# Reading an antibody interface on an SgcJ/EcaC family oxidoreductase, swap by swap

The target is an SgcJ/EcaC family oxidoreductase from Euryhalocaulis, and the sequence here may be a single domain of it. The binder is an antibody Fv, with a heavy chain variable domain (HC) and a light chain variable domain (LC). No one has measured binding for any of these designs: the structures and the outcomes alike are computed.

Target sequence: MTHRFFAAASVAALIAGPAVASDWDLNERFEAGMEAEDAAALAALFEEDAISYGPDGQTARGRAEIQASWQGFFDAFDNITLELAPDGSHGDDQTHAEWGIYTLTMTPAAGGEEITSMGRYTDYSVKSEDGWRYKFDHASPMAE

Starting design, VH then VL: VH: EVQLQQSGTVLARPGASVKMSCEASGYLSFYVVIHWVKQRPGQGLEWIGAINLNSGDTSYIQKFKGKAKLTAVTSTTSVYMELSSLTNEDSAVYYCTLEMLMSPKAYWGQGTLVTVSA VL: EIVLTQSPVTLSVTPGDSVSLSCRASRDVLILLHWFQQTSHESPRLLIKYAMVLLSGIPSRFSGSGSGTDFTLSINSVETEDFGMYFCQQSKEYAYTFGGGTKLEIK

Backbone model:
């Protein structure tokens, strides 16, 4: 968590540089939704017209497709865990871009051994009265 | 680009065996399964079986157990299907398709035509 | 093995009509139901995955709905290139069975 809430207003104002908003929380909420296997909670993190560019070159357009894509994933795999390790971010108190490495672990429901997939992610989010939401995200597996 | 390249047309006699190939390329995924589908002229699609390229595990529909055998070459993305004891009912186009993490059969090979005749 | 029953077997329409194709599963397949189109002499093309997610490049006149055992593929204002065969397939459990197909043909 790279953000401070409320009490750091004077320091943040003095710095005035490219700051990460102190209340940005999408990584934690995304990880929690993935581990809870809660597709509706994950989809709610996206703008109504957001675009998710998933691994394997698949695209989901809009919140309904994003939800169905995650639901399909949760139906097809068990024991899902996600870790996001940010390499960097840029934004202000209205916008946030982040990029980094993801590690995703899962087991096919049809049978087989546990799979670990590592790759790179980039996302862009905006803040509204209702909090932060992604406008888009993008994930690509790393070549080994 | 993901591509599935299948081997060419096979002409065979009843009772023989045929081995056809499917080579997948252009994907980055730690979860890759190759599925095989049969289609006789003017008929629907029939799932035969699948091979998981990560584990080597295979699965077949009951009708094709003992009839089809799927194998893969570990160092490449080539998958083979052997059909044994061929009859006229085996004359069909055979497709391979690729499943990835969130990509259920989005990519198909061009098909291999097998013709069984006396 | 899960049986998928598609209806109707044949659907004759005029370009511009809107249509719905049905796929019913013998057991619950959650949303692991996918729709394919096959127009003459070509490999099948995936139109919709996970009951309702439209693949890139598929026209927005196509849509899917349903979960569990009852699924629908809808085409709003059929175009001439839409005529052909439509298949559903489940991926809930092996064997990943297909439905028998619906032929969409010009009236």
């Amino acid at each position: 968590m790279t953000h401070r809430f409320f009490a750091a207003a004077s320091v943040a104002a003095l710095i005035a540089g490219p700051a990460v908003a102190s209340d940005w929380d999408l990584n934690e909420r995304f990880e929690a939704g993935m581990e809870a296997e809660d597709a509706a909670a994950l989809a709610a993190l996206f703008e109504e017209d957001a675009i998710s560019y998933g691994p394997d070159g698949q695209t989901a357009r809009g919140r309904a497709e994003i939800q169905a894509s995650w639901q399909g994933f949760f139906d097809a795999f068990d024991n899902i865990t996600l870790e996001l390790a940010p390499d960097g971010s840029h934004g202000d108190d209205q916008t946030h871009a982040e990029w980094g490495i993801y590690t995703l672990t899962m087991t096919p429901a049809a049978g087989g051994e546990e799979i670990t997939s590592m790759g790179r992610y980039t996302d862009y989010s905006v803040k509204s009265e209702d909090g932060w939401r992604y406008k888009f995200d993008h994930a690509s597996p790393m070549a080994e | 680009e993901v591509q599935l390249q299948q081997s060419g047309t096979v002409l065979a006699r009843p009772g023989a065996s045929v081995k056809m190939s499917c080579e997948a390329s252009g994907y980055l995924s730690f979860y890759v399964v190759i599925h095989w589908v049969k289609q006789r002229p003017g008929q629907g699609l029939e799932w035969i079986g699948a091979i998981n390229l990560n584990s080597g595990d295979t699965s077949y529909i009951q009708k094709f157990k003992g009839k089809a055998k799927l194998t893969a070459v570990t160092s490449t993305t080539s998958v083979y299907m052997e059909l044994s004891s061929l009859t006229n009912e085996d004359s069909a186009v055979y497709y391979c398709t690729l499943e990835m993490l969130m990509s259920p059969k989005a990519y198909w090979g061009q098909g291999t035509l097998v013709t069984v005749s006396a | 093995e899960i049986v998928l029953t598609q209806s109707p077997v044949t659907l004759s329409v005029t370009p511009g009509d809107s249509v719905s194709l049905s796929c019913r599963a013998s057991r619950d397949v959650l949303i692991l139901l996918h729709w394919f189109q096959q127009t003459s002499h070509e490999s099948p093309r995936l139109l919709i995955k996970y009951a309702m997610v439209l693949l890139s490049g598929i026209p927005s006149r196509f849509s899917g709905s349903g979960s569990g055992t009852d699924f629908t593929l809808s085409i709003n204002s059929v175009e001439t290139e839409d005529f052909g065969m439509y298949f559903c397939q489940q991926s809930k459990e092996y064997a990943y069975t297909f439905g028998g197909g619906t032929k969409l043909e010009i009236k």

Residues are numbered sequentially along each chain, not by an antibody scheme. In the starting model, HC CDR1 lay over target Phe77, Pro108, Ile115, Ser117 and Ala143. HC CDR3 sat around target Asp56, Gln58, Phe73 and Met106. The LC covered the helical stretch from target Ala64 to Ala76. The site is thus mostly greasy, with acidic residues (Asp56, Glu65, Asp75, Glu113) dotted through it. Each variant below is compared with the baseline, meaning the best design up to that point.

## LC CDR1 and the LC CDR3 rim

The first variant was LC L30G/L55M. LC Leu30 packed against target Asp75, while LC Leu55 only grazed target Gln58. After L30G/L55M, the binder was predicted to bind more loosely, so the baseline stayed. Gly30 hardly reached Asp75, Met55 did no more than Leu55 had, and HC Leu28 lost target Ala143. The likely reason is that glycine has no side chain with which to cover Asp75, though the two swaps were not separated.

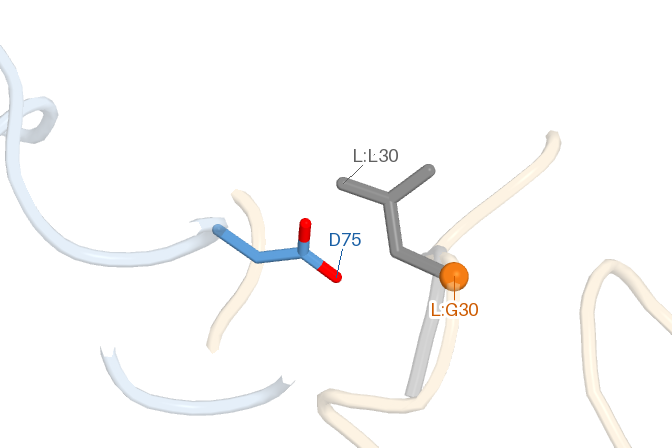
Close-up of LC L30G beside target Asp75, with the old side chain in gray, the new one in orange and the target in blue. Only one of the repeated predictions is pictured each time, with dashes for its possible hydrogen bonds; the text follows the consensus of the predictions, so the two can differ.

Next came HC V32I with LC K92R. Neither old residue had a lasting contact with the target. The variant's predicted engagement with the target faded, and the baseline stood. Ile32 still touched nothing, and Arg92 only brushed target Ala109 and Ala110. Meanwhile HC Ser103 and LC Lys49 both lost hydrogen bonds to target Gln58. Those losses may explain the decline, but not which swap caused it.

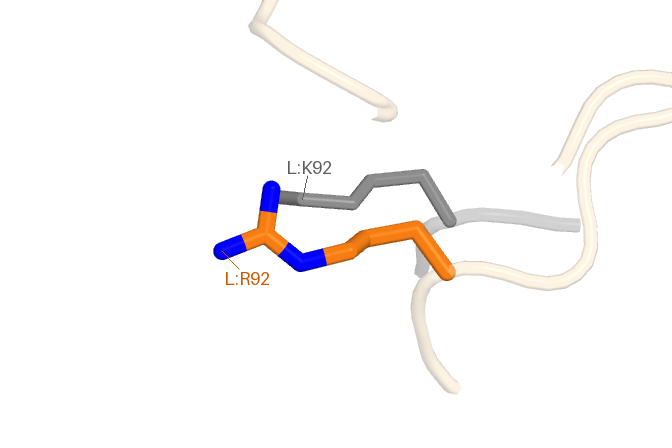
Close-up of LC K92R, with no target residue close enough to be drawn.

## LC Tyr50 and HC CDR1

The third variant joined HC S29Y to LC Y50D. HC Ser29 skimmed target Asp56, and LC Tyr50 packed on target Gly72. The affinity prediction for S29Y/Y50D was a large decline from the baseline, which was kept. Tyr29 packed on target Pro141, as did HC Tyr27, and Asp50 still met Gly72. But HC CDR3 lost its hold on Asp56, including the backbone hydrogen bond from HC Leu101. Asp50 also put a negative charge on a side of the site that already holds Glu65 and Asp75, which probably didn't help.

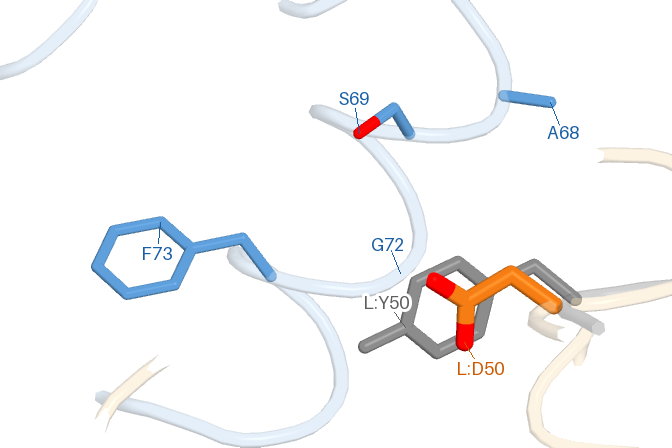
Close-up of LC Y50D with target Ala68, Ser69, Gly72 and Phe73.

LC Y50R/L54Y returned to the same tyrosine, still packed on target Gly72, and added LC Leu54, which lightly touched target Thr59 and Glu65. Y50R/L54Y left what was predicted to be a much weaker binder, and it was not carried forward. The model could not place either new side chain with confidence, so the contacts offer no explanation.

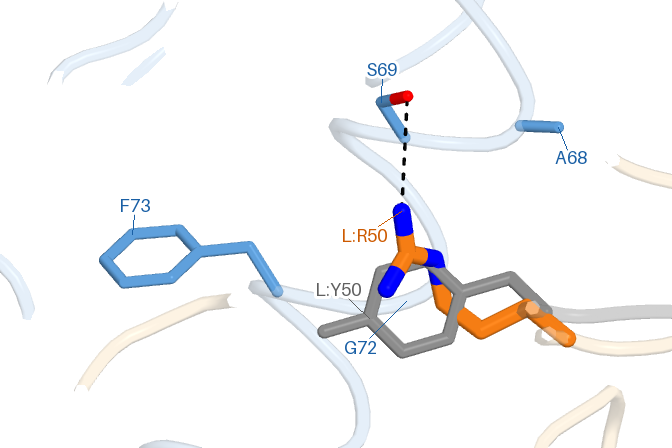
Close-up of LC Y50R with target Ala68, Ser69, Gly72 and Phe73.

Then HC S29H/Y31W. HC Ser29 again only skimmed target Asp56, but HC Tyr31 packed on target Phe77, Pro108 and Ile115. This variant was predicted to bind the target far less avidly than the baseline, which remained in place. His29 packed on target Pro141, Trp31 kept only Ile115, and the whole binder shifted. HC CDR3 lost several contacts with Asp56 and Phe73. Tryptophan is bulkier than tyrosine, so crowding is a plausible cause, though His29 may share the blame.

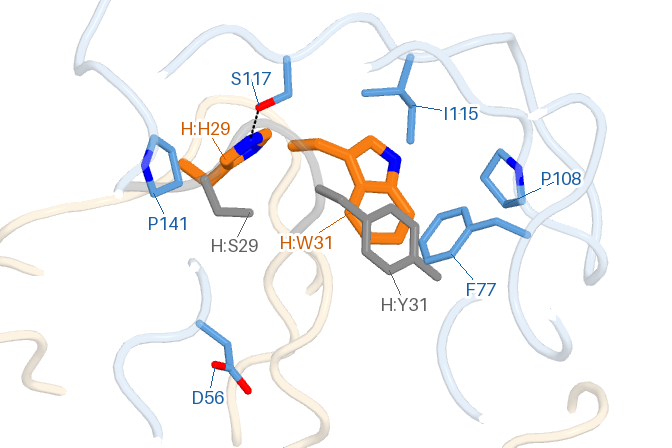
Close-up of HC S29H/Y31W with target Asp56, Phe77, Pro108, Ile115, Ser117 and Pro141.

HC D57N/Y107L changed two residues at the edge: HC Asp57 grazed target Gly112, and HC Tyr107 grazed target Asp56. After D57N/Y107L, the binder was predicted to bind much more loosely, and the baseline was unchanged. Both new residues lost even those light touches, and the pose moved. Such small contacts don't account for so large a drop.

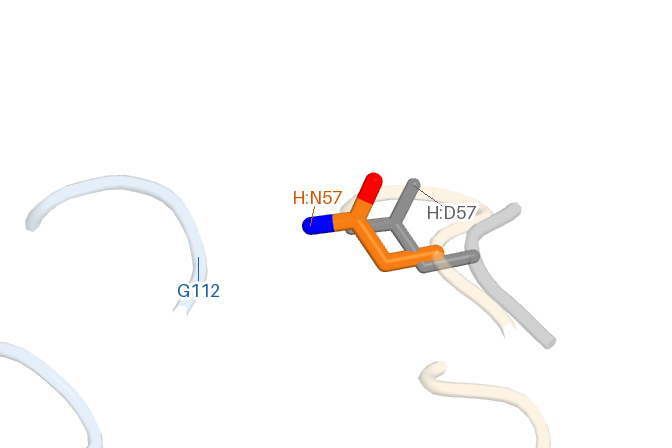
Close-up of HC D57N beside target Gly112.

HC L28S came with LC Y50I. HC Leu28 packed on target Ala143, and LC Tyr50 on target Gly72. The variant's predicted engagement with the target held steady, so the baseline was kept. Ser28 merely brushed target Pro141, while Ile50 packed on target Ala68. LC Ile31 gained a backbone hydrogen bond to Asp75, as LC CDR2 gave up contacts with Ala64 and Ala68. Isoleucine is uncharged and greasy, which probably suits this alanine- and glycine-lined patch.

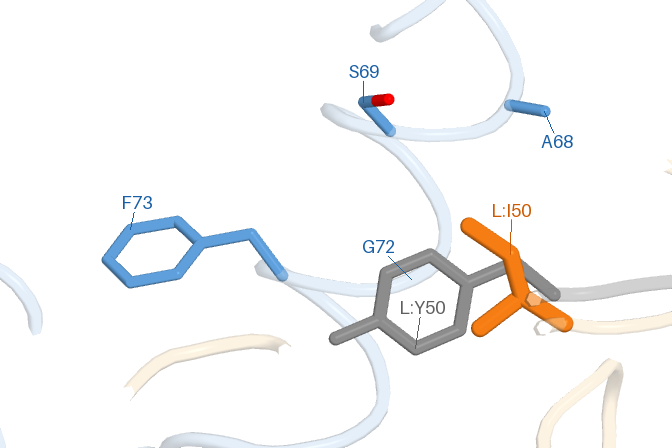
Close-up of LC Y50I with target Ala68, Ser69, Gly72 and Phe73.

## Around target Asp75, Ala68 and Asp56

LC L30K/I31V went back to LC CDR1. Leu30 packed on target Asp75, and Ile31 on target Ala68, Gln71 and Gly72. The affinity prediction for L30K/I31V was an improvement over the baseline, and this variant became the new one. Lys30 still packed on Asp75, and Val31 packed on Gln71 and Asp75 with a backbone hydrogen bond to Asp75. Lysine's positive charge beside an aspartate is a likely benefit, but the two swaps arrived together.

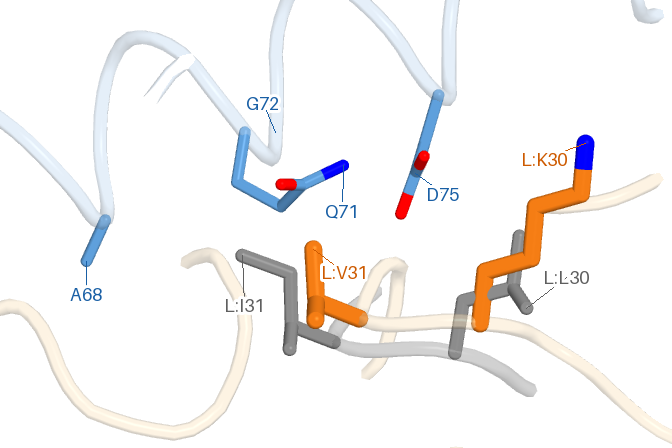
Close-up of LC L30K/I31V with target Ala68, Gln71, Gly72 and Asp75.

A four-swap variant followed: HC S29E/Y31L/L101V with LC L54I. In the new baseline, HC Ser29 hydrogen-bonded to target Asp56, and HC Tyr31 packed on Phe77, Pro108 and Ile115. HC Leu101 packed on Phe73, Phe77 and Met106 and made a backbone hydrogen bond to Asp56, while LC Leu54 grazed Glu65. The combination left a binder predicted to be weaker, and the baseline held. Glu29 lost its contact, Leu31 kept only Ile115, Val101 lost Phe73 and the hydrogen bond, and Ile54 barely met Thr59. LC Lys49 did gain a salt bridge with Asp56. An acidic Glu29 near Asp56 was probably unhelpful, though the loss can't be pinned on one swap.

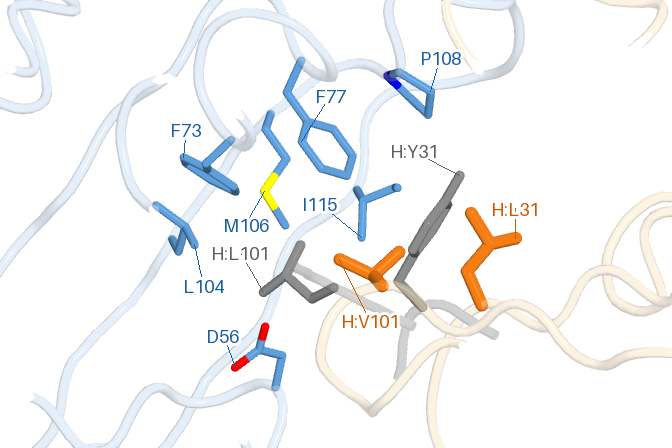
Close-up of HC Y31L/L101V with target Asp56, Phe73, Phe77, Leu104, Met106, Pro108 and Ile115.

The next variant paired HC K105L with LC M52S. HC Lys105 had no lasting target contact, and LC Met52 packed on target Ala68. The variant was predicted to bind the target more avidly than the baseline, and replaced it. Leu105 touched nothing either, and Ser52 only skimmed Ala68. LC Val53 gained Glu65, but LC Tyr94 and Tyr96 both lost Ala110. On balance, the contacts don't explain the gain.

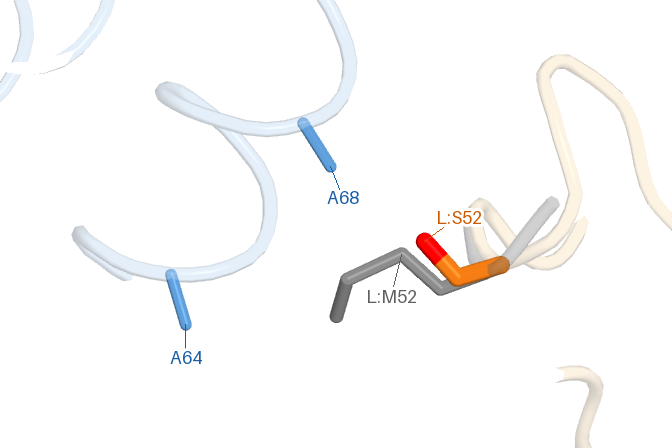
Close-up of LC M52S with target Ala64 and Ala68.

## HC CDR3 and the outer contacts

HC S103K was combined with LC K92Y. HC Ser103 packed on target Asp56 and made a backbone hydrogen bond to it, while LC Lys92 grazed Ala110. After S103K/K92Y, the binder was predicted to bind more loosely, and the baseline stayed. Lys103 still packed on Asp56, now with a side-chain hydrogen bond to that residue's backbone, and Tyr92 did no more than Lys92. Contacts with Phe77, Asp56 and Ser69 were lost elsewhere, so a positive charge near Asp56 was evidently not enough to offset the rest.

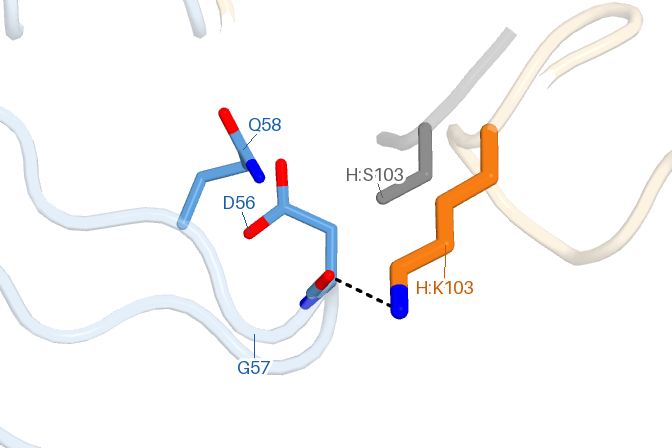
Close-up of HC S103K with target Asp56, Gly57 and Gln58.

HC D57S was tried with LC K92R. HC Asp57 sat near target Glu113, a like charge, and LC Lys92 still grazed Ala110. The variant's predicted engagement with the target was unchanged, and the baseline was retained. Ser57 made no lasting contact, and Arg92 lightly touched Ala109 and Ala110. Removing the like charge ought to help slightly, but no gain showed, perhaps because both positions are peripheral.

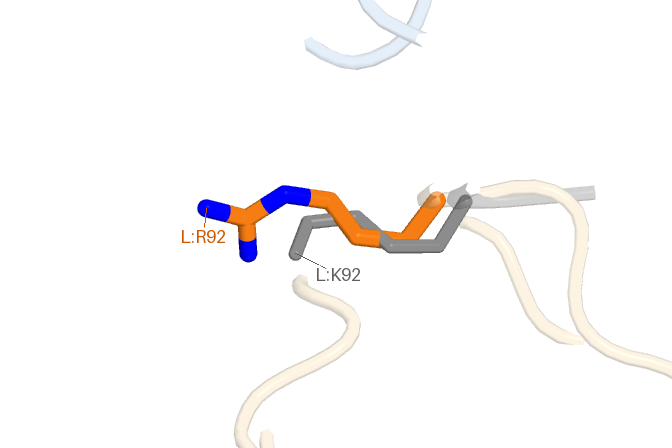
Close-up of LC K92R, with no target residue close enough to be drawn.

HC S29G/F30W was joined by LC L54Y/Y94F. HC Ser29 brushed target Pro141, HC Phe30 packed on Ser117, LC Leu54 grazed Glu65 and LC Tyr94 grazed Ala110. The affinity prediction for the combination was a decline from the baseline, which was kept. Gly29 lost its touch, Trp30 kept Ser117, Tyr54 still only grazed Glu65, and Phe94 packed on Ala110. LC Tyr50 lost Ser69 and LC Val53 lost Glu65, which may have outweighed that one gain.

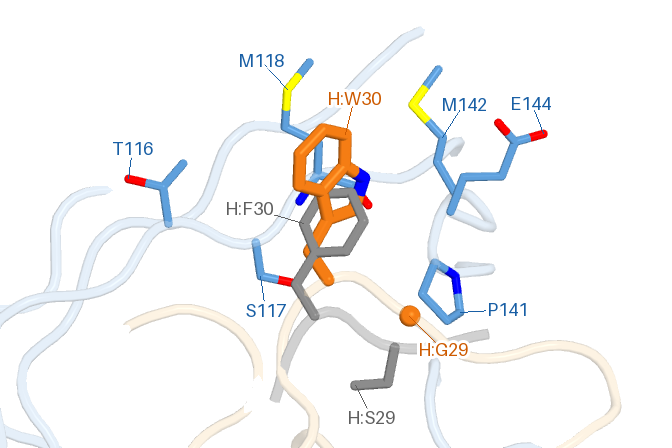
Close-up of HC S29G/F30W with target Thr116, Ser117, Met118, Pro141, Met142 and Glu144.

LC S52L/Y94G put a greasy residue back at position 52. Ser52 skimmed target Ala68, and Tyr94 skimmed Ala110. S52L/Y94G left a binder predicted to be weaker, and the baseline went on. Leu52 did pack on Ala68, while Gly94 still only skimmed Ala110. HC Tyr31 lost Pro108 and LC Val31 lost Asp75, so the extra grease at 52 apparently didn't pay for what went missing.

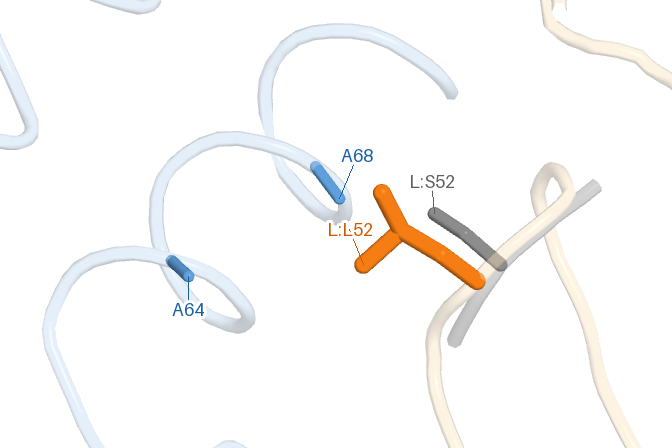
Close-up of LC S52L with target Ala64 and Ala68.

## The HC CDR3 core and HC CDR1

HC L101T/M102F/S103T/A106Q reworked the loop. Leu101 packed on target Phe73, Phe77 and Met106. Met102 packed on Asp56, Ser69 and Phe73. Ser103 packed on Asp56 and gave it a backbone hydrogen bond, and Ala106 had no lasting contact. The variant was predicted to bind the target more avidly than the baseline, and took its place. Thr101 kept all three greasy contacts and added a backbone hydrogen bond to Asp56. Phe102 packed on Pro55, Asp56, Gln58 and Phe73, with its own backbone hydrogen bond to Asp56. Thr103 only grazed the target, and Gln106 didn't reach it. Phenylalanine's broad aromatic face probably helped against Pro55 and Phe73, but none of the four swaps was isolated.

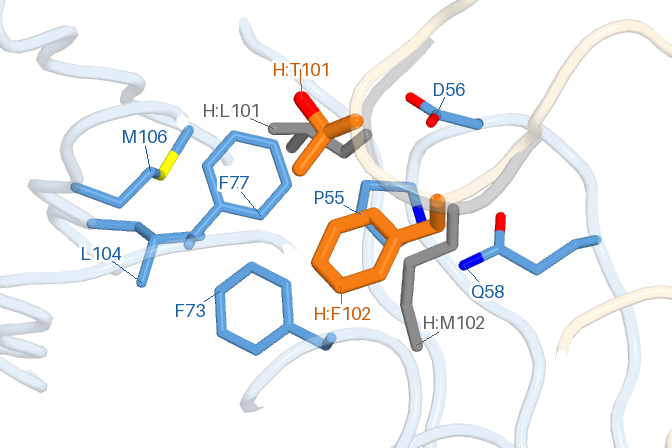
Close-up of HC L101T/M102F with target Pro55, Asp56, Gln58, Phe73, Phe77, Leu104 and Met106.

HC F30W/Y31K followed. Phe30 packed on target Ser117 and Pro141, and Tyr31 on Phe77, Pro108 and Ile115. After F30W/Y31K, the binder was predicted to bind as before, so the baseline was kept. Trp30 packed on Ser117 and Glu144, and Lys31 held Ile115 and formed a salt bridge with Glu144. That charge pairing may have made up for the lost aromatic packing and for the Asp56 contacts that HC Met100 and Thr101 gave up.

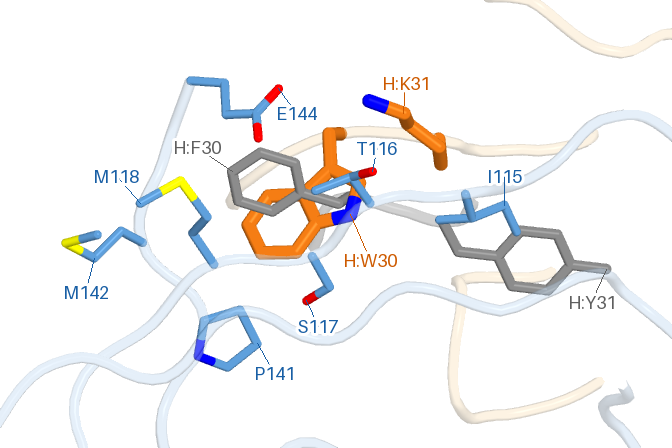
Close-up of HC F30W/Y31K with target Ile115, Thr116, Ser117, Met118, Pro141, Met142 and Glu144.

The overall best was therefore the variant carrying HC L101T/M102F/S103T/K105L/A106Q and LC L30K/I31V/M52S, predicted to bind far better than the starting design.

Final design, VH then VL: VH: EVQLQQSGTVLARPGASVKMSCEASGYLSFYVVIHWVKQRPGQGLEWIGAINLNSGDTSYIQKFKGKAKLTAVTSTTSVYMELSSLTNEDSAVYYCTLEMTFTPLQYWGQGTLVTVSA VL: EIVLTQSPVTLSVTPGDSVSLSCRASRDVKVLLHWFQQTSHESPRLLIKYASVLLSGIPSRFSGSGSGTDFTLSINSVETEDFGMYFCQQSKEYAYTFGGGTKLEIK

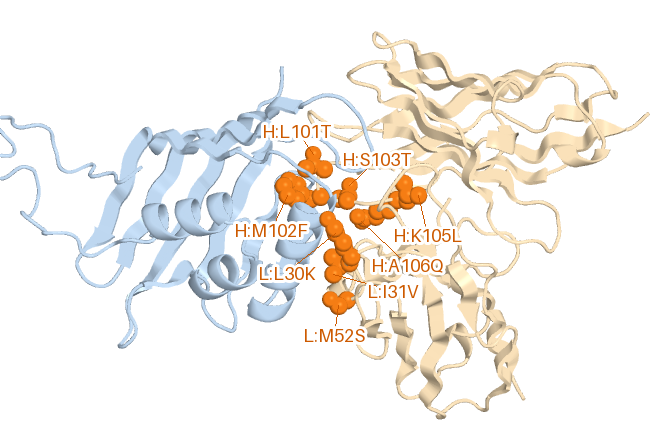
The whole final complex, with the target in pale blue, the binder in pale orange and the side chains that differ from the start shown as orange spheres.

## What this target wants from a binder

The predictions favor an HC CDR3 that grips target Asp56 through its backbone while filling the greasy pocket of Phe73, Phe77 and Met106. Thr101 and Phe102 did this in the best design, though they were only tested together with other swaps.

At LC 30, a side chain that covers target Asp75 is favored: lysine appeared in a better variant and glycine in a worse one. Val31 beside it adds a backbone hydrogen bond to the same aspartate. At LC 50, an uncharged, greasy or aromatic residue looks safest, since Tyr and Ile were predicted to perform alike while both variants with a charged residue fell far behind. LC 52 seems content with a small serine.

In HC CDR1, Tyr31 is a sound choice against Phe77, Pro108 and Ile115. Trp and Leu there came with losses, while Lys, paired with Trp30, held level. HC Ser29 is best left alone: Tyr, His, Glu and Gly all appeared in weaker variants, though never by themselves. HC Asp57 looks replaceable by serine, and LC 92 offers little to gain.

The broader caution is to avoid swaps that win a contact at the rim but loosen the hold on Asp56 or Asp75.